Predicted effects of side-chain replacements in a nanobody against a GxxExxY protein

The surface that the nanobody covers on the GxxExxY protein of Flaviaesturariibacter flavus comprises an exposed strand edge, the end of a neighbouring helix and the loops beside them. It mixes aliphatic and aromatic side chains with several acidic ones. All structures and outcomes described here are computed from a structural model and, though plausible, have not been verified by measurement.

Target sequence: MDIEKIAADIVDAAITVHRALGPGLLESAYKLAFAREMELRGYKVDLEVPINYHYKGADLGKTYAMDVLINDLVPVEIKAADCFAPIHLAQTLTYLKLYDRRLGFLLNFNVVLMKEGIRRIVNNWHYQNAS

Starting nanobody, numbered sequentially along the chain rather than by an antibody scheme: QVQLVESGGGLVQAGGSLRLSCGASGTVGTLKSMGWYRQASGKQRELVASISSDGDTKYADSVKGRFTISRDNAKNTVYLQMNSLKPEDTAVYYCKAIFFDGSTIDIYWGQGTQVTVSS

Computed backbone of the complex, before any changes:
């Protein structure tokens, strides 16, 4: 599977959803619309995927959940906020490191121009893959 | 519940070899990735090598060509063959395993095994 094709489709799907719905809706509406758009493009989409972190024998529970996971490869976080907060970017990178994935997206639909609401996040360890 | 058990650490002279193993007891879903991280005294934990369920491997630049990660799918066990060891490889080595059952991602760490490389 070409991860750059998935990335391109994620960007295009986000723009398509934003064009169809416009800003000002609840985050859940964008999440569901984005998921449907990606399903129509032939991707497997998992929603609200909990991450259970097991630390020194303790289950830290389901305090974290990924909004969207595309083809078991690309986490996507959905926001409908006035702006990106630094914690949103840090959270997405943390998910990439925890789940051992190289690429993720943060999508904020509460924007005038959707390209301003798209952030690509890269975990630099993927550059080591020679196989 | 899953428990990760590391073994194979120890003291070795520079230029020597060690083989680490990490077995997962119990399962919660499909194994997606296993790997080795290390933490030298006073440093942050860093990825050494990982192997995905699809067989893709990743290596830190500092170990590429010297370390080989492999797995035994039947036993949910990952191995790290460490050759041409250097003093800078001295660290506590941790196993990490990631499972996904179609609903929930579960991430486990081992307790760690010490590797000490003397000159």
């Amino acid at each position: 599977m070409d991860i750059e094709k998935i990335a391109a489709d994620i960007v295009d799907a986000a723009i398509t959803v934003h064009r169809a719905l416009g800003p000002g809706l609840l985050e859940s509406a964008y999440k569901l619309a984005f998921a449907r758009e990606m399903e129509l493009r032939g991707y497997k989409v998992d929603l609200e995927v909990p991450i259970n972190y097991h630390y020194k024998g303790a289950d830290l529970g389901k305090t974290y959940a990924m909004d969207v996971l595309i083809n078991d490869l690309v986490p996507v976080e959905i926001k409908a906020a006035d702006c990106f907060a630094p914690i949103h970017l840090a959270q997405t990178l943390t998910y990439l490191k925890l789940y051992d994935r190289r690429l993720g997206f943060l999508l904020n639909f509460n924007v005038v121009l959707m390209k301003e609401g798209i952030r690509r996040i890269v975990n630099n360890w993927h550059y080591q893959n020679a196989s | 519940q899953v428990q990760l058990v590391e073994s194979g650490g120890g003291l070795v002279q520079a230029g020597g070899s060690l083989r680490l193993s990490c077995g997962a007891s119990g399962t919660v879903g499909t194994l997606k990735s296993m790997g080795w991280y290390r933490q030298a005294s006073g440093k942050q934990r860093e990825l050494v090598a990982s192997i995905s369920s699809d067989g893709d491997t990743k290596y830190a630049d500092s170990v590429k060509g010297r370390f080989t990660i492999s797995r035994d799918n039947a036993k949910n066990t990952v191995y790290l063959q460490m050759n041409s060891l250097k003093p800078e490889d001295t660290a506590v080595y941790y196993c990490k395993a990631i499972f996904f059952d179609g609903s929930t991602i579960d991430i486990y760490w081992g307790q760690g095994t010490q590797v000490t490389v003397s000159s």

In the starting model, CDR3 pairs with the target strand: binder I105 and I107 form backbone hydrogen bonds along target P50, N52 and H54, while their side chains lie among target V49, I51, Y53, L98 and Y99. Nearby, binder S33, S50 and K58 make polar contacts with target D100, and binder K32 forms a salt bridge with target D72. Each step alters the working design, meaning the best nanobody so far, and is judged against it.

Step 1. With Y to N at position 59 in place, the binder is predicted to roughly match the working design. This CDR2 tyrosine only grazes target Q128, and asparagine finds no lasting partner, which suggests that the ring contributes little. The salt bridge from binder K58 to target D100 also disappears, at no evident cost. The replacement is not kept.

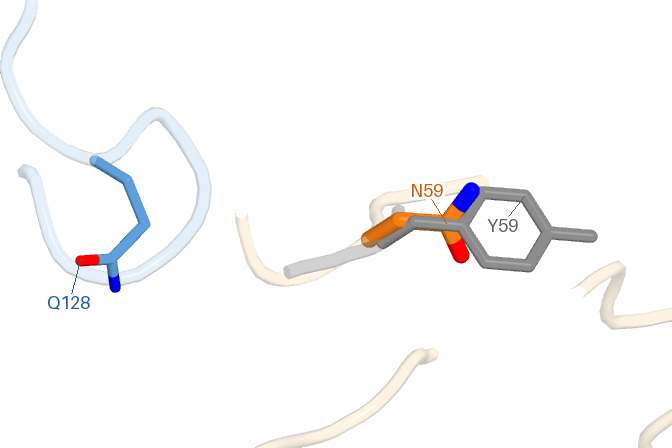
Y to N at position 59 beside target Q128, with the old side chain in gray, the new one in orange and target residues in blue. In every panel, a dashed line is a polar contact in that particular model; the discussion ignores those that don't recur across predictions.

Step 2. In the model, D to L at position 56 appears to be neutral for binding. The CDR2 aspartate has no stable contact, whereas leucine rests against target N129; elsewhere, binder T104 leaves target N52. An aliphatic group meeting a polar residue near the chain's end probably offers little, and the working design stands.

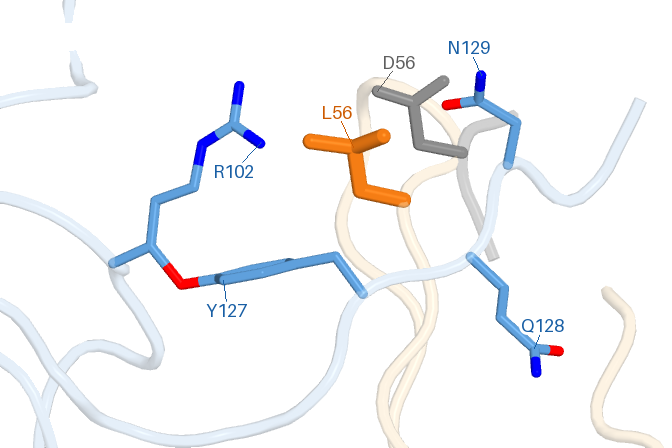
D to L at position 56, with target R102, Y127, Q128 and N129.

Step 3. For S to D at position 50, predicted affinity is diminished versus the working design. The CDR2 serine hydrogen-bonds to target D100, and the variant cannot be placed on the target with confidence. A likely reason is that a hydrogen-bond donor gives way to a carboxylate facing another carboxylate. Serine stays.

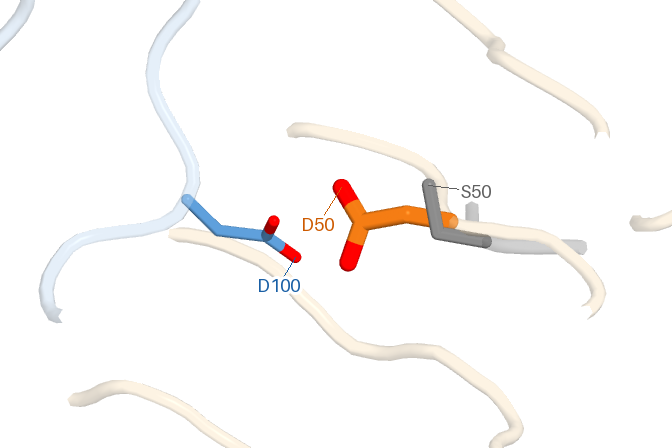
S to D at position 50, with target D100.

Step 4. With I to W at position 105 in place, the binder is expected to underperform the working design. This CDR3 isoleucine nestles against target V49, I51 and Y99 while its backbone pairs with target P50 and N52. The variant has no reliable binding geometry and is discarded. The indole may be too bulky to fit without pushing the paired strands apart.

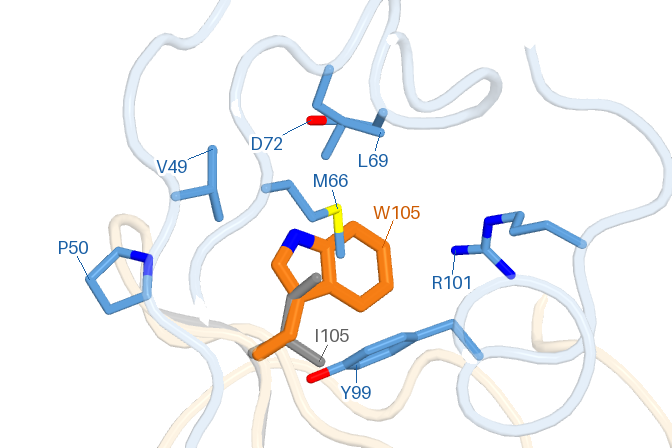
I to W at position 105, among target V49, P50, M66, L69 and Y99.

Step 5. By the calculation, F to A at position 100 together with I to A at position 105 appears to compromise binding. Binder F100 covers target D46, V49 and D72, next to the patch occupied by binder I105. Two methyl groups would leave much of this surface uncovered, which may explain why no convincing complex emerges. The loss cannot be divided between the two CDR3 replacements, and neither is kept.

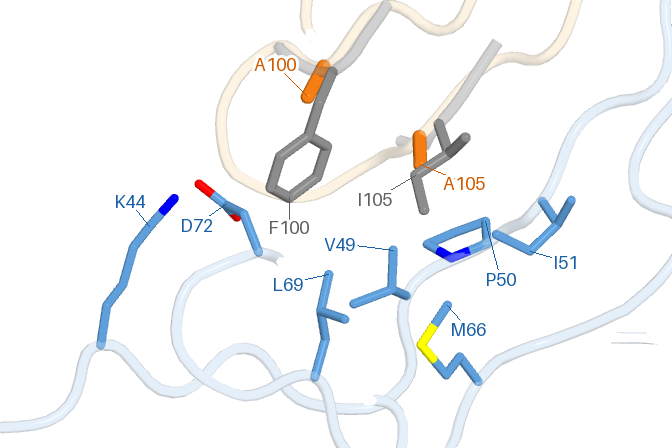
F to A at position 100 and I to A at position 105, with target V49, I51, M66, L69 and D72.

Step 6. For S to V at position 50 with Y to P at position 108, computed affinity falls below that of the working design. Valine cannot reproduce the serine's hydrogen bond to target D100. In CDR3, proline removes a ring that lies against and hydrogen-bonds to target H54, and it may distort the adjacent strand pairing. Either could be responsible, as the variant's placement is uncertain, and both are dropped.

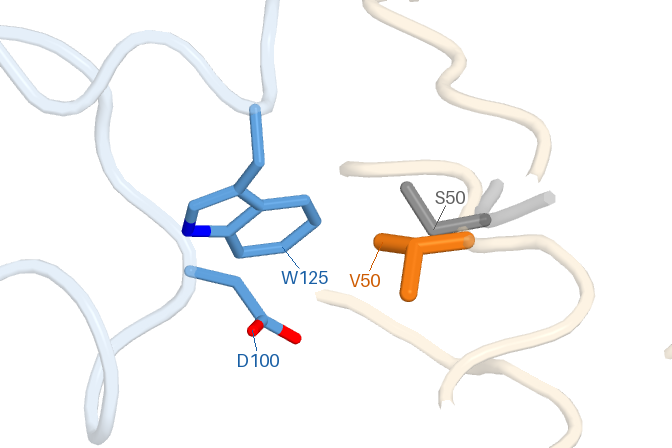
S to V at position 50, with target D100 and W125.

Step 7. With I to T at both positions 105 and 107, the binder is predicted to underperform the working design by a wide margin. Binder I107 sits against target I51, Y53 and L98, continuing the hydrophobic seam begun by binder I105. Threonine keeps the branched shape that suits a strand, but it is smaller and carries a hydroxyl. No trustworthy pose results, suggesting that the pairing needs nonpolar bulk at one or both sites. The isoleucines remain.

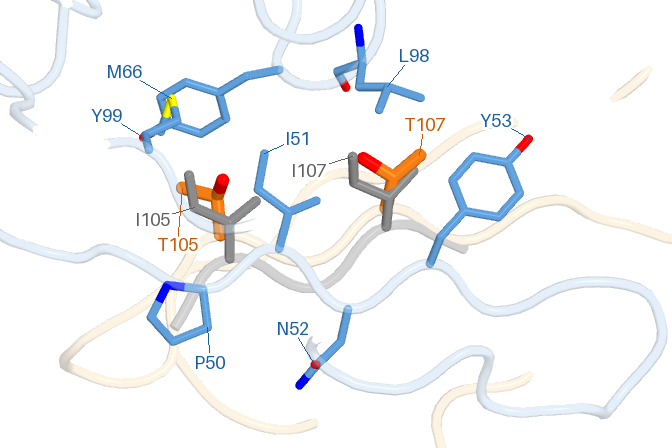
I to T at positions 105 and 107, laid onto the earlier design's pose, with target I51, N52, Y53, L98 and Y99.

Step 8. In the model, I to L at position 105 appears to weaken binding. Leucine matches isoleucine in size and hydrophobicity, yet the variant cannot be positioned reliably and is set aside. Shape therefore seems to matter against target V49, I51 and Y99, perhaps because branching at the beta carbon both fits this patch and favors an extended backbone.

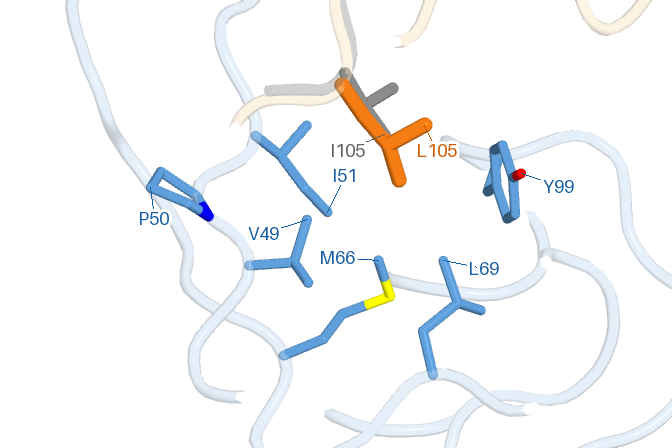
I to L at position 105, among target V49, I51, M66, L69 and Y99.

Step 9. For K to R at position 32, predicted affinity is retained at about the level of the working design. This CDR1 residue keeps its salt bridge to target D72, and arginine adds packing against target D72 and Y99, but its charge lies close to target R101. Elsewhere, binder W109 gains a backbone hydrogen bond with target H54, and binder T104 loses touch with target N52. Gains and penalties plausibly cancel, and lysine stays.

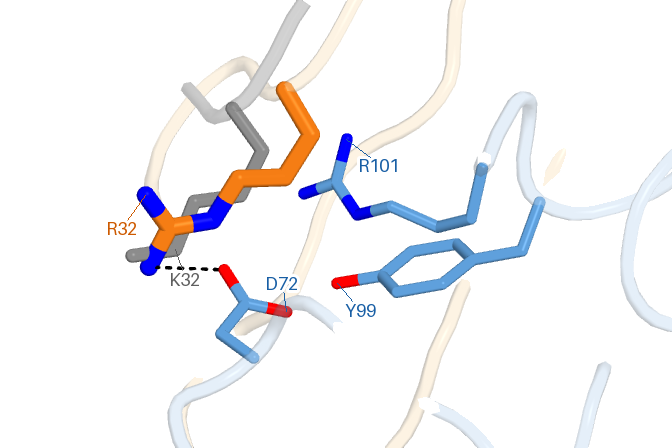
K to R at position 32, with target D72, Y99 and R101.

Step 10. With F to V at position 100 and Y to E at position 108 in place, the binder is expected to bind less well than the working design. CDR3 gives up two rings, one over target D46, V49 and D72 and the other against target H54. Lost aromatic packing is a reasonable explanation, although the pose is unresolved and neither replacement is tested alone. The pair is rejected.

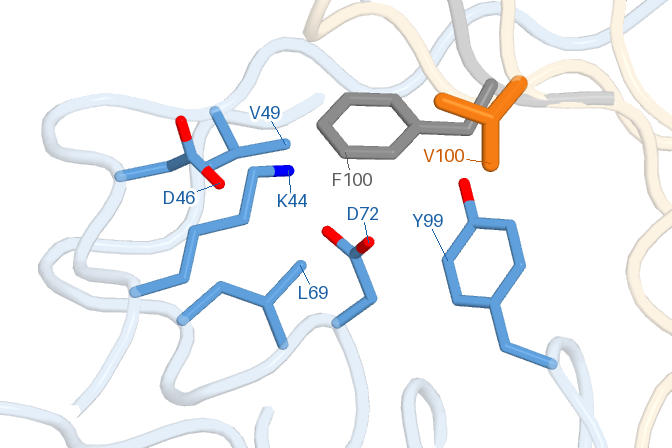
F to V at position 100, with target D46, V49, L69 and D72.

Step 11. By the calculation, I to V at position 98 appears to boost binding. This CDR3 isoleucine touches target Y99 and D100, whereas valine touches only the tyrosine. Trimming one carbon may relieve crowding of the target carboxylate while preserving the useful hydrophobic contact. Valine enters the working design.

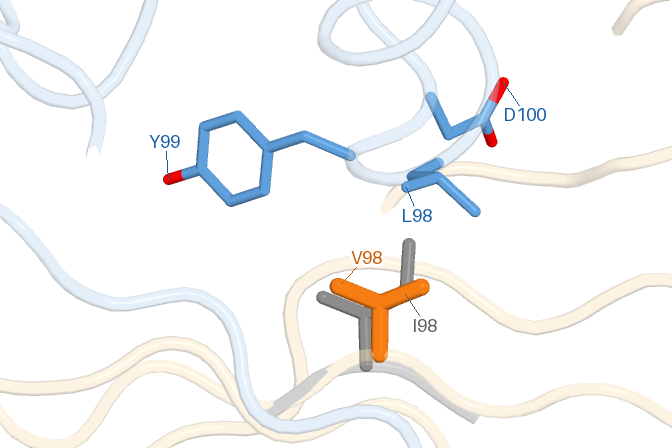
I to V at position 98, with target L98, Y99 and D100.

Step 12. For S to G at position 33 with T to Q at position 57, modelled affinity is greatly diminished versus the working design. Binder S33, in CDR1, rests against target D100 and hydrogen-bonds to it, while binder T57, in CDR2, merely brushes target Y127 and Q128. Glycine removes the hydroxyl and loosens the backbone, a plausible cause, but the variant has no dependable pose and glutamine may also contribute. Neither is kept.

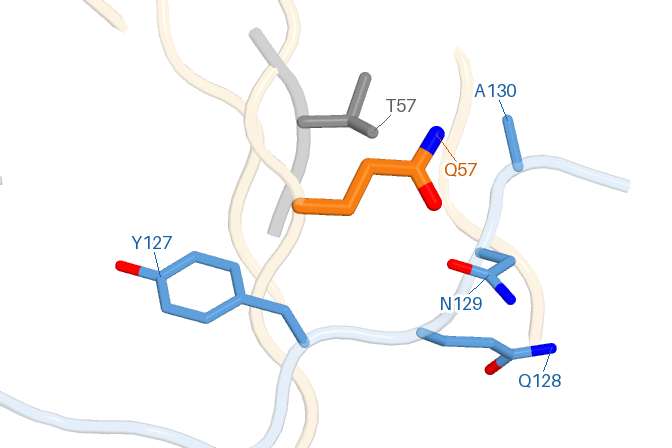
T to Q at position 57, with target Y127, Q128, N129 and A130.

Step 13. With F to Y at position 100 and S to K at position 103 in place, the binder is predicted to outbind the working design. Tyrosine preserves the ring's contacts with target V49, L69 and D72 and hydrogen-bonds to target D46, suiting a nonpolar patch with an acidic rim. Binder position 103 only skims target V49 and P50, before and after. The new hydrogen bond is the visible difference, but the effects are not separated, and both CDR3 replacements are carried forward.

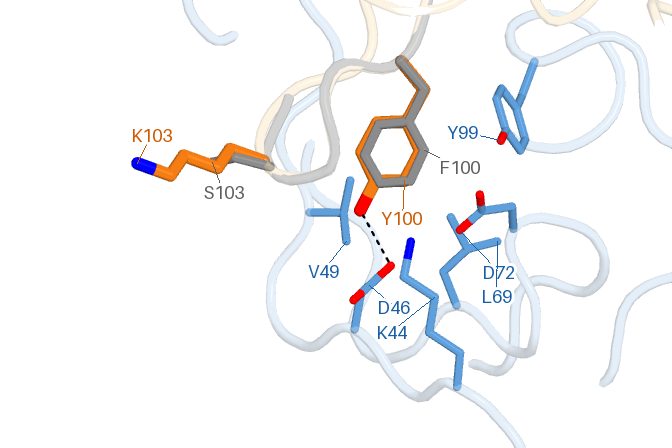
F to Y at position 100 and S to K at position 103, with target D46, V49, L69 and D72.

Step 14. In the model, S to D at position 50, now made on the updated working design, appears to compromise binding again. Here the serine lies against target W125, whereas aspartate presses on target D100, bringing like charges together. Binder K32 also loses its packing against target D72. This supports the repulsion inferred in step 3, and aspartate is discarded.

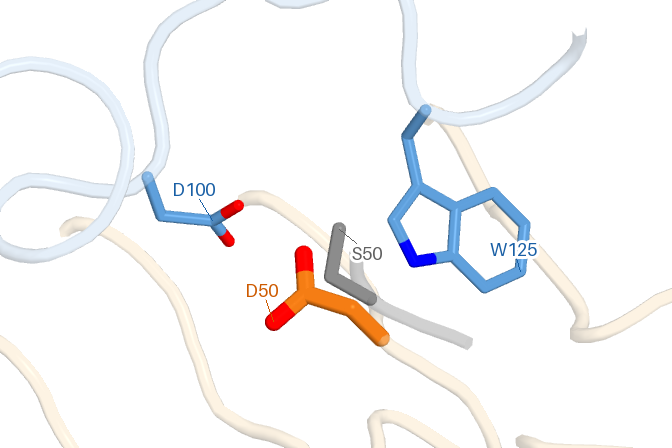
S to D at position 50, with target D100 and W125.

Step 15. For S to M at position 50, predicted affinity is improved over the working design. Both residues contact target W125, so the partners alone do not explain the gain. A long, flexible, uncharged side chain may cover the indole more fully without repelling target D100. Methionine is adopted.

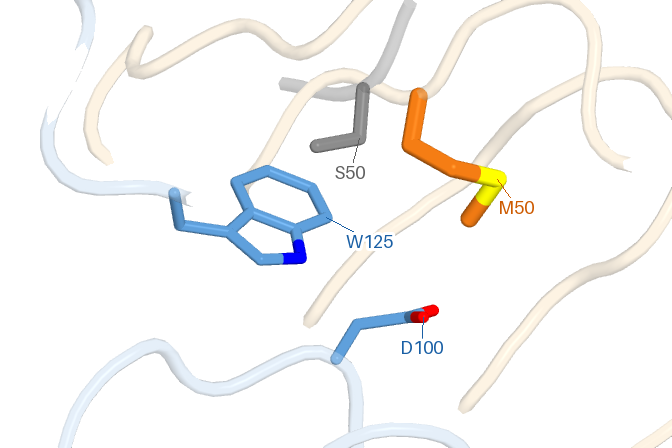
S to M at position 50, with target D100 and W125.

Step 16. With D to F at position 56 and Y to I at position 59 in place, the binder is expected to outbind the working design. Binder D56 by now forms a salt bridge with target R102; phenylalanine instead lies against target R102, W125, H126 and Y127, and binder D54 takes over the bridge. Binder G55 and T57 gain hydrogen bonds to the backbone of target Q128 and H126, respectively. Binder position 59 has no persistent contact in either form. A ring may suit this aromatic loop better than the leucine of step 2, although the surrounding design differs and the two replacements are not tested apart. Both are kept.

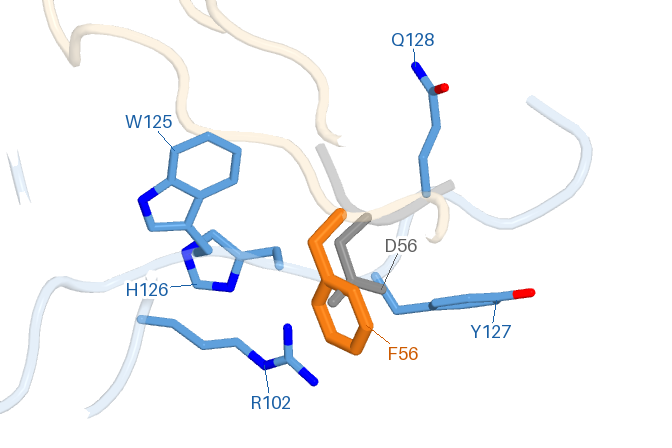
D to F at position 56, with target R102, W125, H126, Y127 and Q128.

The best design overall is the product of step 16, carrying M50, F56, I59, V98, Y100 and K103. It is predicted to bind far better than the starting nanobody, and its interface is modelled with moderate confidence.

Final sequence: QVQLVESGGGLVQAGGSLRLSCGASGTVGTLKSMGWYRQASGKQRELVAMISSDGFTKIADSVKGRFTISRDNAKNTVYLQMNSLKPEDTAVYYCKAVFYDGKTIDIYWGQGTQVTVSS

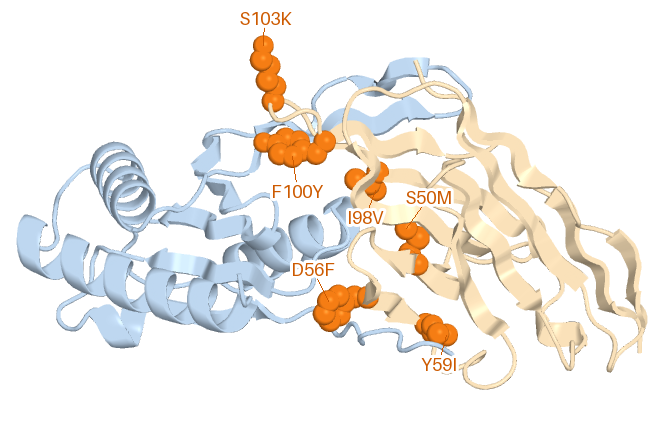
The whole final complex, with the target in pale blue, the binder in pale orange and side chains that differ from the start as orange spheres.

Against this target, the predictions favor a CDR3 that pairs with the strand from target P50 to H54 and presents beta-branched, nonpolar side chains at binder positions 105 and 107. Beside these, they favor a hydrogen-bonding aromatic at binder position 100, reaching target D46, and a compact valine at position 98. The preferred designs keep a positive charge at binder position 32 for target D72 and a serine at position 33 for target D100. In CDR2, methionine at position 50 and phenylalanine at position 56 cover the loop around target W125, while binder position 59 appears tolerant. The predictions disfavor an acid at binder position 50 and even a conservative change of shape at position 105. On the less direct evidence of paired replacements, they also argue against making the two CDR3 isoleucines polar, removing the rings at binder positions 100 and 108, or giving up the hydroxyl at position 33.